The site on this DUF7024 domain-containing protein from Mesorhizobium sp. poses a mixed chemical problem. Its strands expose methionine, leucine and phenylalanine among charged side chains, while nearby loops offer bare backbone. A binder has to cover the greasy parts without leaving polar groups stranded.

Target: MALADEPEKFVRLTGFGAVESWGVWTDGELAMVEFEIAYGPAPTSLRLVLEPFLHAHRSEVAAELFINGTSIERRLFAARQDWKVALPPGSLLARHLTIGLRIENPASPRQLGLSSDERRLGLGLRLIELGG

Starting nanobody: EVQLVESGGGLVQAGESLRLSCAASGSISRFYAPGWYRQPPGKQREGVAAIASSGVPFYAESVKGRFAISKANAKNTVYLQMNSLRPEDTAVYYCKVGDDENPYWGQGTQVTVSS

A model of the two together, with the target as the first chain:
């Protein structure tokens, strides 16, 4: 799993399920990844590897990406995507960077009759990386 | 340990406003990533709004432009201003603090919006 727990970076997840060996599912409409970067140069790029939760009545998941509360792009996920995003200058605010995902139609496997999983799934976050 | 007390719920007419408050007490070092969630009748609890440690707010699409989340760090309190309320906003509203590994939840406050 490629969620970075690097020595000079601290990562907090809000709005996700339990972290698994491959990554973590979003749970509900709102998910945030907060980075605190103690020292070093500000990152200039963001890479996300995201996989949609699909089922018989849904062939794509719509989600909107935010950087520090600013909407970057709404994207449709019909398959796993490797998404590379340039970070605007000044994105590291007081050594913090907040990545937000808003899921339009999260779905519960339990409510769909697929399993006992009660989470309301949207995207599986397989990797999140900051680059410079 | 953190204790959360919500207030401000009630019965209102469609189009009206309410302001919810959630006051945190106890071991306040965990007043991190406060947010509001709601459980509509017969449905699972869903996220409404959250505010990052940095102060950056996020909203569910269904409430964007109508609801505003804010916090008063000196009071360890998070607020939800709910404008232009609709019957589908009817739910028990819960505040939450902490990350996904260490969440703390309030007891909930009922909001009912009649048409």
């Amino acid at each position: 799993m490629a969620l970075a727990d690097e020595p000079e970076k601290f990562v907090r997840l809000t709005g996700f399920g339990a972290v698994e060996s491959w990554g973590v599912w979003t749970d509900g409409e709102l998910a945030m990844v907060e980075f605190e970067i103690a020292y070093g140069p500000a990152p200039t790029s963001l890479r996300l590897v995201l996989e949609p939760f699909l089922h018989a009545h849904r062939s794509e998941v719509a989600a909107e990406l935010f950087i520090n509360g600013t909407s970057i792009e709404r994207r449709l996920f019909a398959a796993r995507q490797d998404w590379k995003v340039a970070l605007p200058p000044g994105s590291l605010l007081a050594r913090h960077l907040t990545i937000g995902l808003r899921i339009e139609n999260p779905a519960s496997p339990r409510q769909l009759g697929l399993s006992s999983d009660e989470r309301r799934l949207g995207l599986g976050l397989r990797l999140i990386e900051l680059g410079g | 340990e953190v204790q959360l007390v919500e207030s401000g719920g009630g019965l209102v007419q469609a189009g009206e406003s309410l302001r919810l408050s959630c006051a945190a007490s106890g071991s306040i070092s965990r007043f991190y990533a406060p947010g509001w969630y709601r459980q509509p009748p017969g449905k699972q609890r869903e996220g409404v709004a959250a505010i990052a440690s940095s102060g950056v707010p996020f909203y569910a699409e269904s409430v964007k432009g109508r609801f505003a989340i804010s916090k008063a760090n000196a009071k360890n309190t998070v607020y939800l201003q709910m404008n232009s309320l609709r019957p589908e906003d009817t739910a028990v509203y819960y505040c939450k603090v902490g990350d996904d590994e260490n969440p703390y939840w309030g007891q909930g406050t009922q909001v009912t919006v009649s048409s």

All structures and binding outcomes here are computed from models of the complex, and none is measured. Numbering runs sequentially along each chain and follows no antibody scheme. Every replacement is in the binder, and each variant is built from and compared with the incumbent, the best design so far.

## Variant 1: positions 54 and 100

The replacements are S54→P and D100→T. Binder S54, in CDR2, grazes target E34 and T98. Binder D100, in CDR3, hydrogen-bonds to the target backbone from L13 to F16.

Within the binder, these changes sharply decrease predicted affinity. No reliable pose emerges. Proline may distort CDR2, or threonine may fit the target loop poorly.

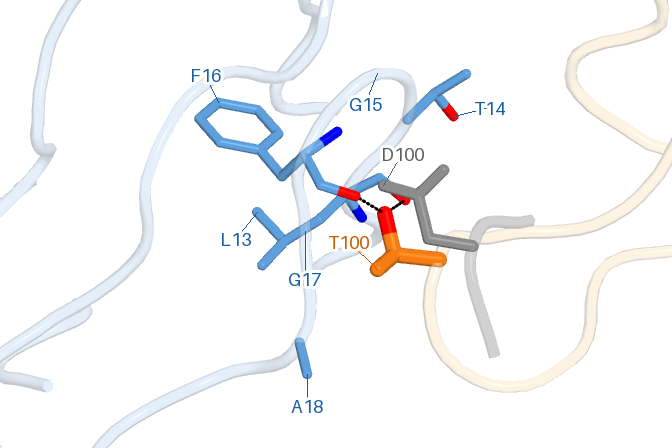
D100→T near target L13 to A18, with the old side chain gray, the new one orange and target residues blue. Here and below, any dashes link polar atoms that lie close in one sampled model; only those that persist from model to model count as bonds in the text.

## Variant 2: positions 32 and 52

Y32→K and A52→T replace a CDR1 tyrosine lying against target R12 and a CDR2 alanine against target E34.

The predicted affinity, set against the incumbent, comes out far behind. The model cannot place this variant with confidence. Lysine could be repelled by R12, and threonine could crowd the strand.

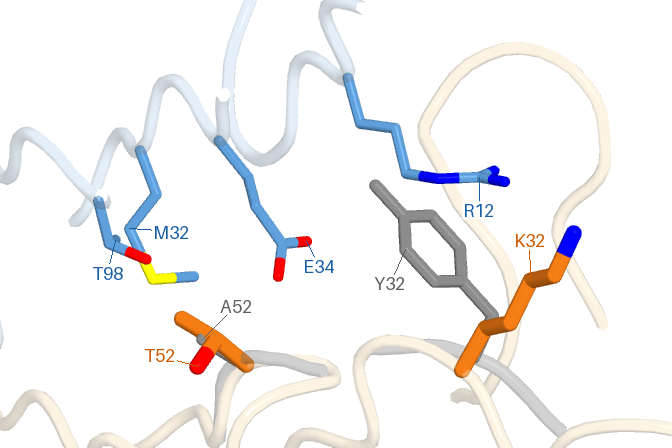
A52→T and Y32→K with target R12, M32, E34 and T98.

## Variant 3: positions 32, 58 and 100

This variant combines Y32→S, F58→Y and D100→Q. Binder Y32 touches target R12, and D100 holds the L13 to F16 backbone. Binder F58, in CDR2, covers target M32, F66, G69, T98 and G100.

Bearing these replacements, the binder is predicted to bind less strongly. Y58 adds target L30 and a hydrogen bond to the G69 backbone, but S32 makes only light contact and Q100 merely rests on L13. Losing the loop hydrogen bonds may outweigh the gains.

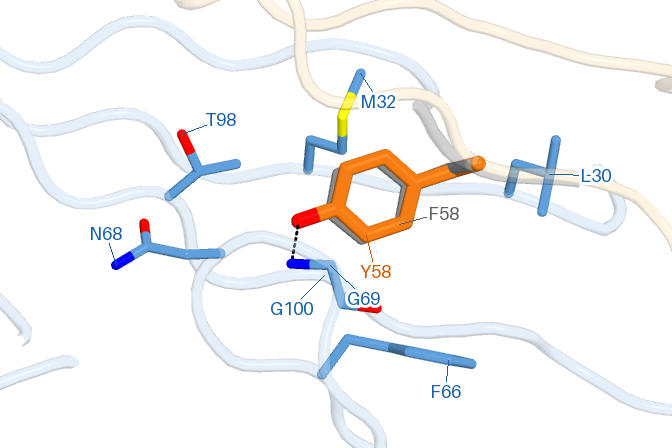
F58→Y with target L30, M32, F66, G69 and nearby residues.

## Variant 4: positions 32, 58 and 100

Y32→G, F58→L and D100→N alter the same contacts: target R12, the patch around M32 and F66, and the L13 to F16 backbone.

On a quick pass, the set seems to help predicted binding greatly, and it becomes the incumbent. L58 sits on target L30, M32 and F66, while N100 touches F16 and hydrogen-bonds to the G17 backbone. G32 only brushes R12 and T14. Binder A33, A52 and V56 gain contacts with target T14, M32 and T98 respectively, though binder Q44 loses its bond to target E118. Less bulk may let the surfaces settle closer, but no single replacement can take the credit.

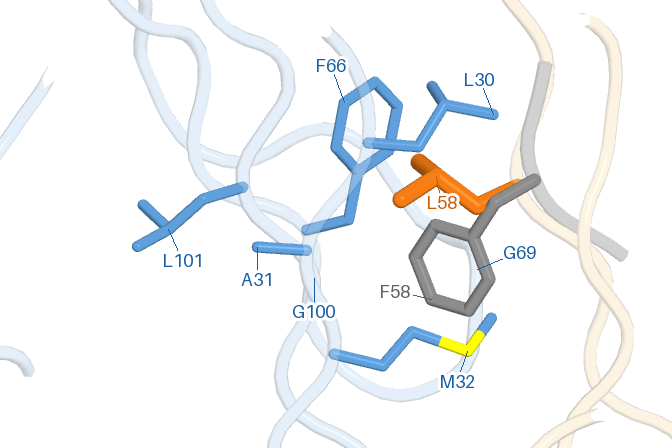
F58→L with target L30, M32, F66 and nearby residues.

## Variant 5: positions 32 and 51

G32→S and I51→T change lightly engaged residues: binder G32 skims target R12 and T14, and I51 skims target M32.

These changes decrease the binder's predicted affinity. S32 still brushes R12 and T51 still brushes M32, so the contacts offer little explanation.

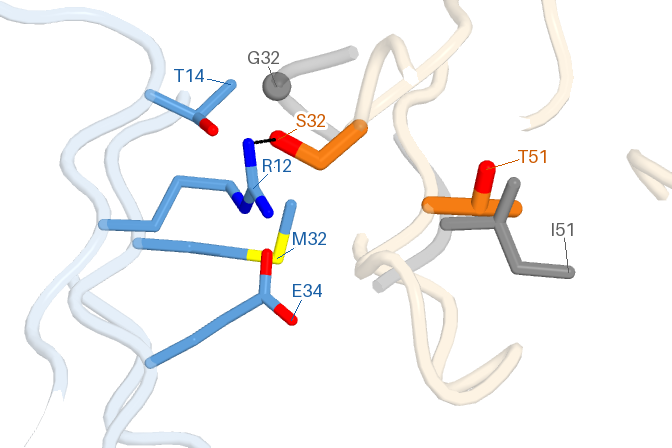
G32→S and I51→T with target R12, T14, M32 and E34.

## Variant 6: positions 32 and 56

G32→A comes with V56→I. The glycine lies near target R12 and T14, and the valine rests on target N68 and T98.

The computed affinity comes out about even, and the incumbent stays. A32 grazes R12, and I56 keeps the valine's partners. The extra carbon at each position appears to be tolerated.

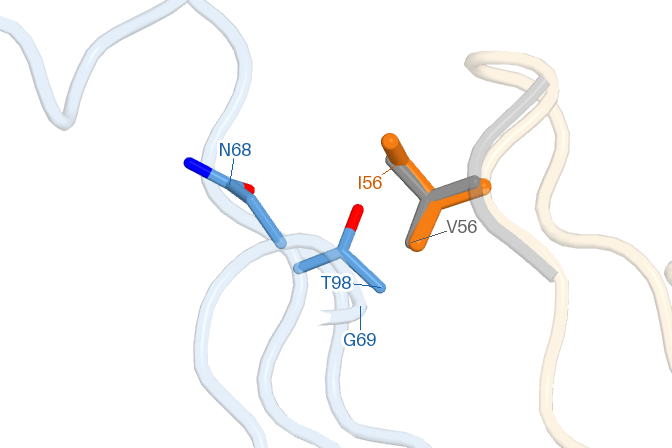
V56→I with target N68, G69 and T98.

## Variant 7: positions 53, 57 and 100

The replacements are S53→Q, P57→M and N100→V. Binder S53 hydrogen-bonds to target E34 through backbone and side chain, P57 skims target M32 and G69, and N100 engages F16 and G17.

With these, the binder is expected to bind about as strongly, and nothing is carried forward. Q53 keeps only the backbone bond to E34 but reaches R12, and binder S54 adds a backbone bond to E34. M57 remains peripheral, and V100 keeps F16 without the G17 bond. Gains and losses may cancel.

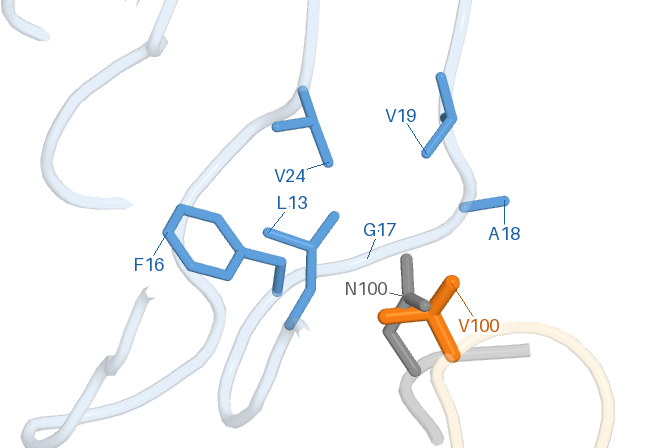
N100→V with target L13, F16, G17 and nearby residues.

## Variant 8: positions 51, 57 and 59

I51→P, P57→G and Y59→L all fall in CDR2. Binder I51 and P57 graze target M32, P57 also grazes G69, and the Y59 backbone hydrogen-bonds to target R102.

At first look, the set seems to hurt predicted binding badly, leaving no trustworthy pose. Introducing one proline and removing another could disturb the shape of CDR2.

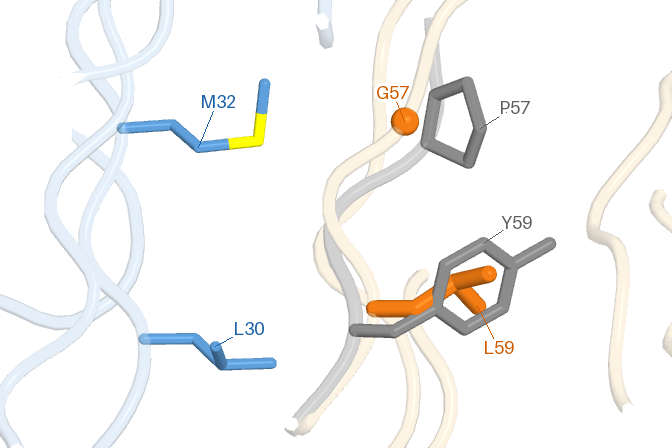
Y59→L and P57→G with target L30 and M32.

## Variant 9: positions 50 and 99

A50→V and D99→F replace a CDR2 alanine resting on target M32 and a CDR3 aspartate just reaching target L13.

These changes increase predicted affinity, and both enter the new incumbent. V50 stays on M32, F99 has no lasting target contact, and the backbone of binder R30 gains a hydrogen bond to target R12. Valine plausibly covers the methionine more fully, although F99 could act indirectly by shaping CDR3.

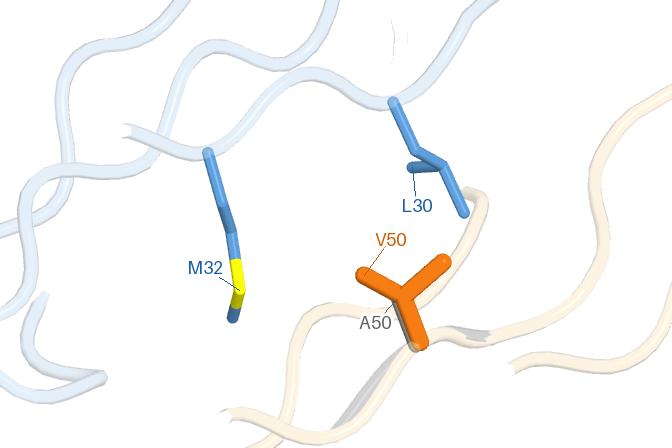
A50→V with target L30 and M32.

## Variant 10: positions 33, 58 and 100

This variant carries A33→D, L58→F and N100→D. In the incumbent, binder A33 touches target T14 and bonds to it through its backbone. L58 contacts target L30, F66 and G100, and N100 touches L13 and F16 while bonding to the G15 to G17 backbone.

Its predicted affinity falls far behind. F58 and D100 largely recover their starting contacts. D33 hydrogen-bonds to T14 but brings negative charge near target E34, and the bond from binder R30 to target R12 disappears. Repulsion may contribute, as may the reversions.

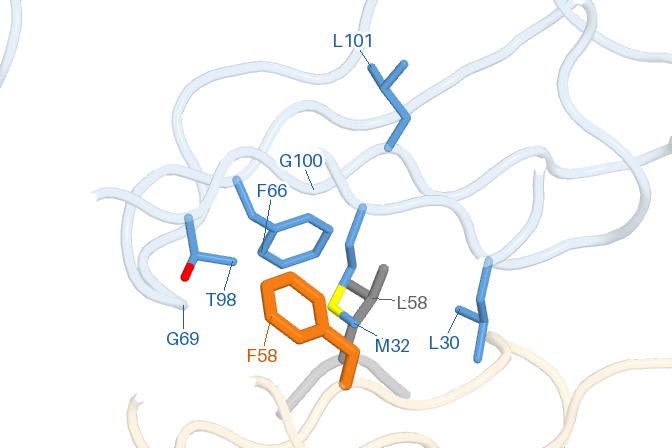
L58→F with target L30, M32, F66, T98 and nearby residues.

## Variant 11: positions 58 and 59

L58→Y and Y59→F replace the leucine on target L30, F66 and G100 and the tyrosine whose backbone bonds to target R102.

So altered, the binder is predicted to bind much less strongly. F59 keeps the R102 bond, and Y58 spreads across the patch and bonds to the target G69 backbone. However, binder R30 and A33 lose their backbone bonds to target R12 and T14, and A52 leaves E34. The larger ring may shift the binder enough to loosen CDR1.

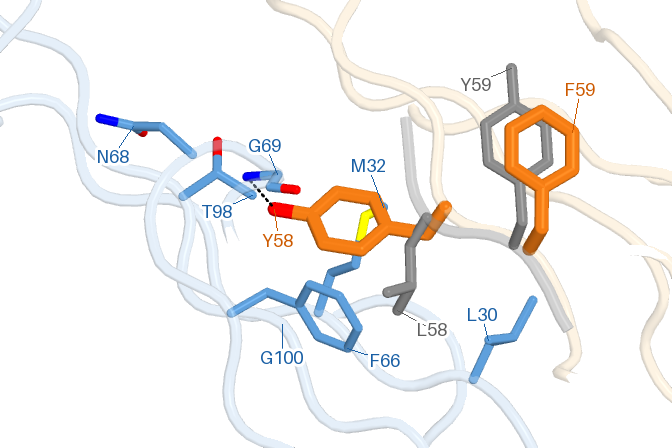
L58→Y and Y59→F with target L30, M32, F66, G69 and nearby residues.

## Variant 12: positions 32 and 52

G32→S is paired with A52→P. Binder G32 lightly touches target R12 to T14 and E34, while A52 sits against target M32, E34 and T98.

In brief, the pair seems to hurt predicted binding greatly. S32 leans on R12, and P52 loses E34. Binder S53 and S54 find new partners, but the CDR1 backbone bonds to target R12 and T14 vanish. The new contacts apparently fail to make up for those bonds.

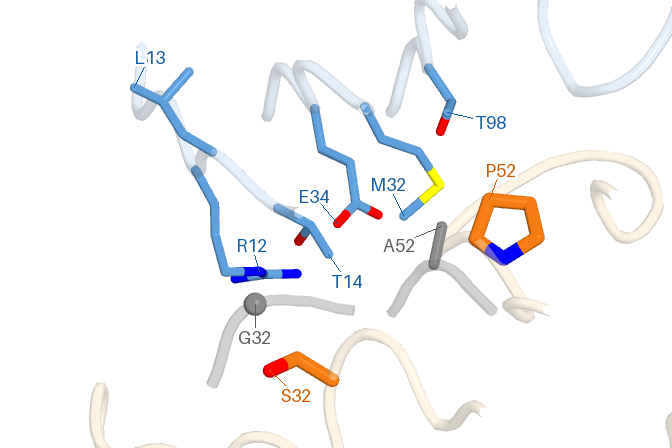
A52→P and G32→S with target R12, T14, M32, E34 and nearby residues.

## Variant 13: positions 50, 53 and 58

The replacements are V50→S, S53→A and L58→A. Binder V50 covers target M32, S53 bonds to E34, and L58 contacts L30, F66 and G100.

Together they sharply decrease predicted affinity, and the pose is uncertain. Removing both nonpolar surface and a hydrogen-bonding hydroxyl probably leaves CDR2 too little grip.

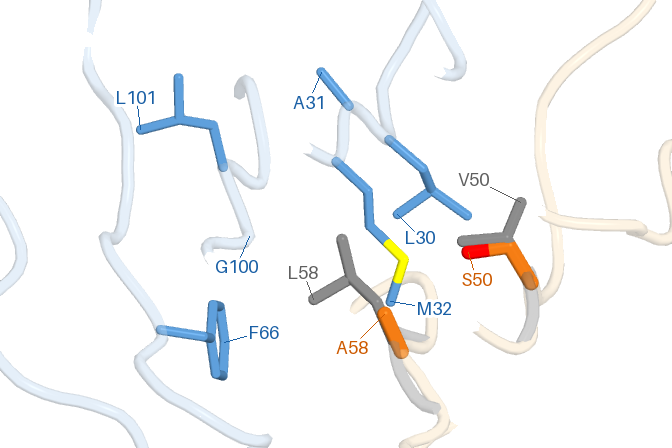
L58→A and V50→S, laid onto the incumbent's pose, with target L30, M32, F66 and nearby residues.

## Variant 14: positions 52, 54 and 58

A52→K, S54→A and L58→V are made together. Binder A52 touches target M32, E34 and T98, S54 touches H96 and bonds to T98, and L58 meets L30, F66 and G100.

The modelled affinity comes out far below the incumbent's, with no dependable pose. Lysine may be too long to fit despite the nearby E34, while the other replacements remove a hydroxyl and shorten a nonpolar side chain.

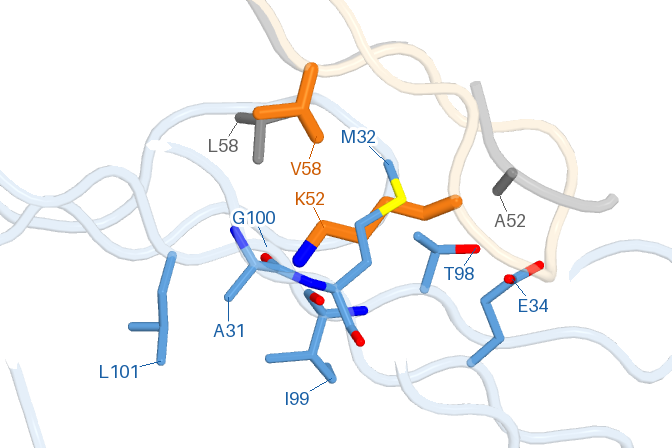
L58→V and A52→K, laid onto the incumbent's pose, with target M32, E34, T98 and nearby residues.

## Variant 15: positions 30, 58 and 59

This variant has R30→Y, L58→I and Y59→D. The backbones of binder R30 and Y59 bond to target R12 and R102 respectively, and L58 sits on L30, F66 and G100.

Bearing these replacements, the binder is expected to bind more weakly. I58 keeps the leucine's contacts and adds target M32, and D59 adds a salt bridge to R102, but Y30 has no stable contact. The lost R12 bond may matter more than the added ion pair.

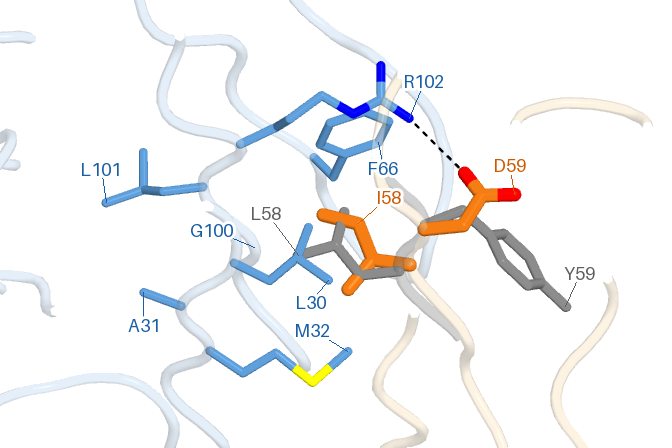
L58→I and Y59→D with target L30, M32, F66, R102 and nearby residues.

## Variant 16: positions 32, 54 and 100

The replacements are G32→D, S54→V and N100→E. Binder G32 skims target R12 to T14 and E34, S54 engages H96 and T98, and N100 holds the loop around F16.

On a quick pass, these seem to hurt predicted binding. D32 forms a salt bridge with R12, but binder R30 loses its bond there. V54 keeps H96 without the T98 bond, and E100 makes no steady contact. The salt bridge probably cannot offset these losses.

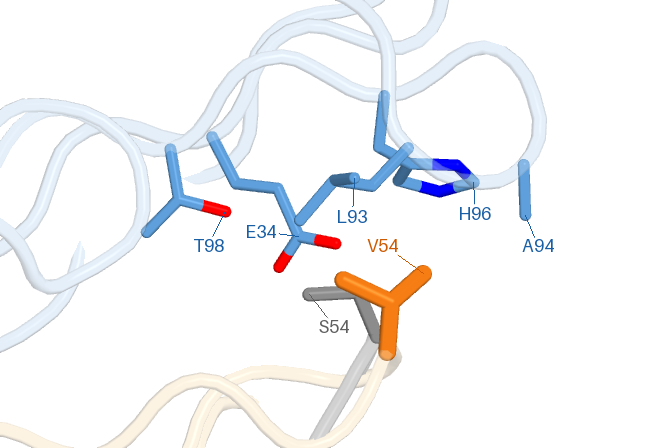
S54→V with target E34, H96, T98 and nearby residues.

## Variant 17: positions 32, 52 and 53

G32→K, A52→L and S53→M replace small residues around target E34. Binder G32 also skims R12 to T14, A52 also touches M32 and T98, and S53 hydrogen-bonds to the glutamate.

These changes greatly decrease predicted affinity, and no credible pose is found. The added bulk probably crowds this close approach, and lysine may also repel R12.

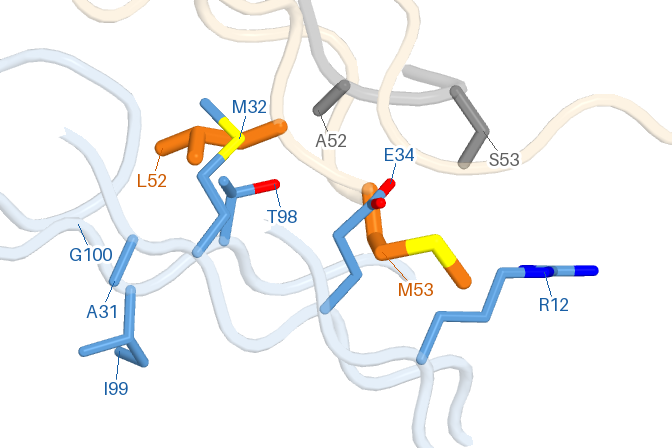
A52→L and S53→M, laid onto the incumbent's pose, with target R12, M32, E34, T98 and nearby residues.

## What this target wants

The overall best is variant 9, carrying Y32→G, A50→V, F58→L, D99→F and N100 from D100→N. Its modelled interface is confident, and its predicted binding is far better than the starting design's.

Final nanobody: EVQLVESGGGLVQAGESLRLSCAASGSISRFGAPGWYRQPPGKQREGVAVIASSGVPLYAESVKGRFAISKANAKNTVYLQMNSLRPEDTAVYYCKVGFNENPYWGQGTQVTVSS

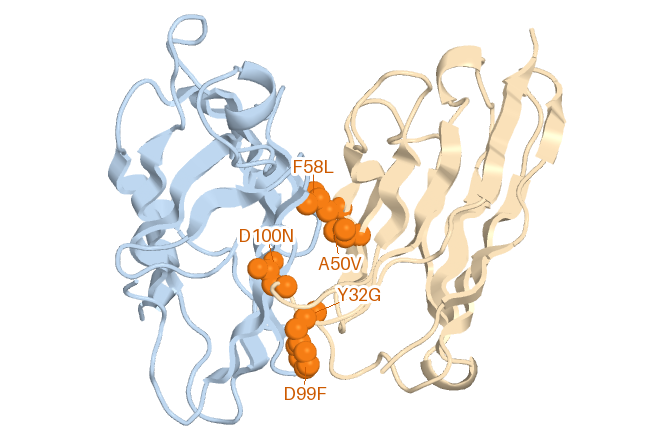
The whole final complex, with the target pale blue, the binder pale orange and side chains that differ from the start as orange spheres.

Because replacements come in groups, preferences at single positions remain inferences. The predictions favor medium aliphatic side chains over the target's nonpolar patch: binder V50 on M32, and L58 on L30 and F66. They favor small residues near target E34, with glycine or perhaps alanine at binder position 32, and alanine at 33 and 52. Binder serines at 53 and 54 supply hydrogen bonds to target E34 and T98, though glutamine at 53 appears tolerable. At binder position 100, asparagine suits the target's G15 to G17 backbone, although one variant with valine holds even.

The predictions also favor preserving the backbone bonds from binder R30, A33 and Y59 to target R12, T14 and R102, beside the salt bridge from binder E61 to R102. They argue against aromatic or shortened side chains at binder position 58, larger residues at 52, new prolines in CDR2, and salt bridges gained at the expense of existing hydrogen bonds.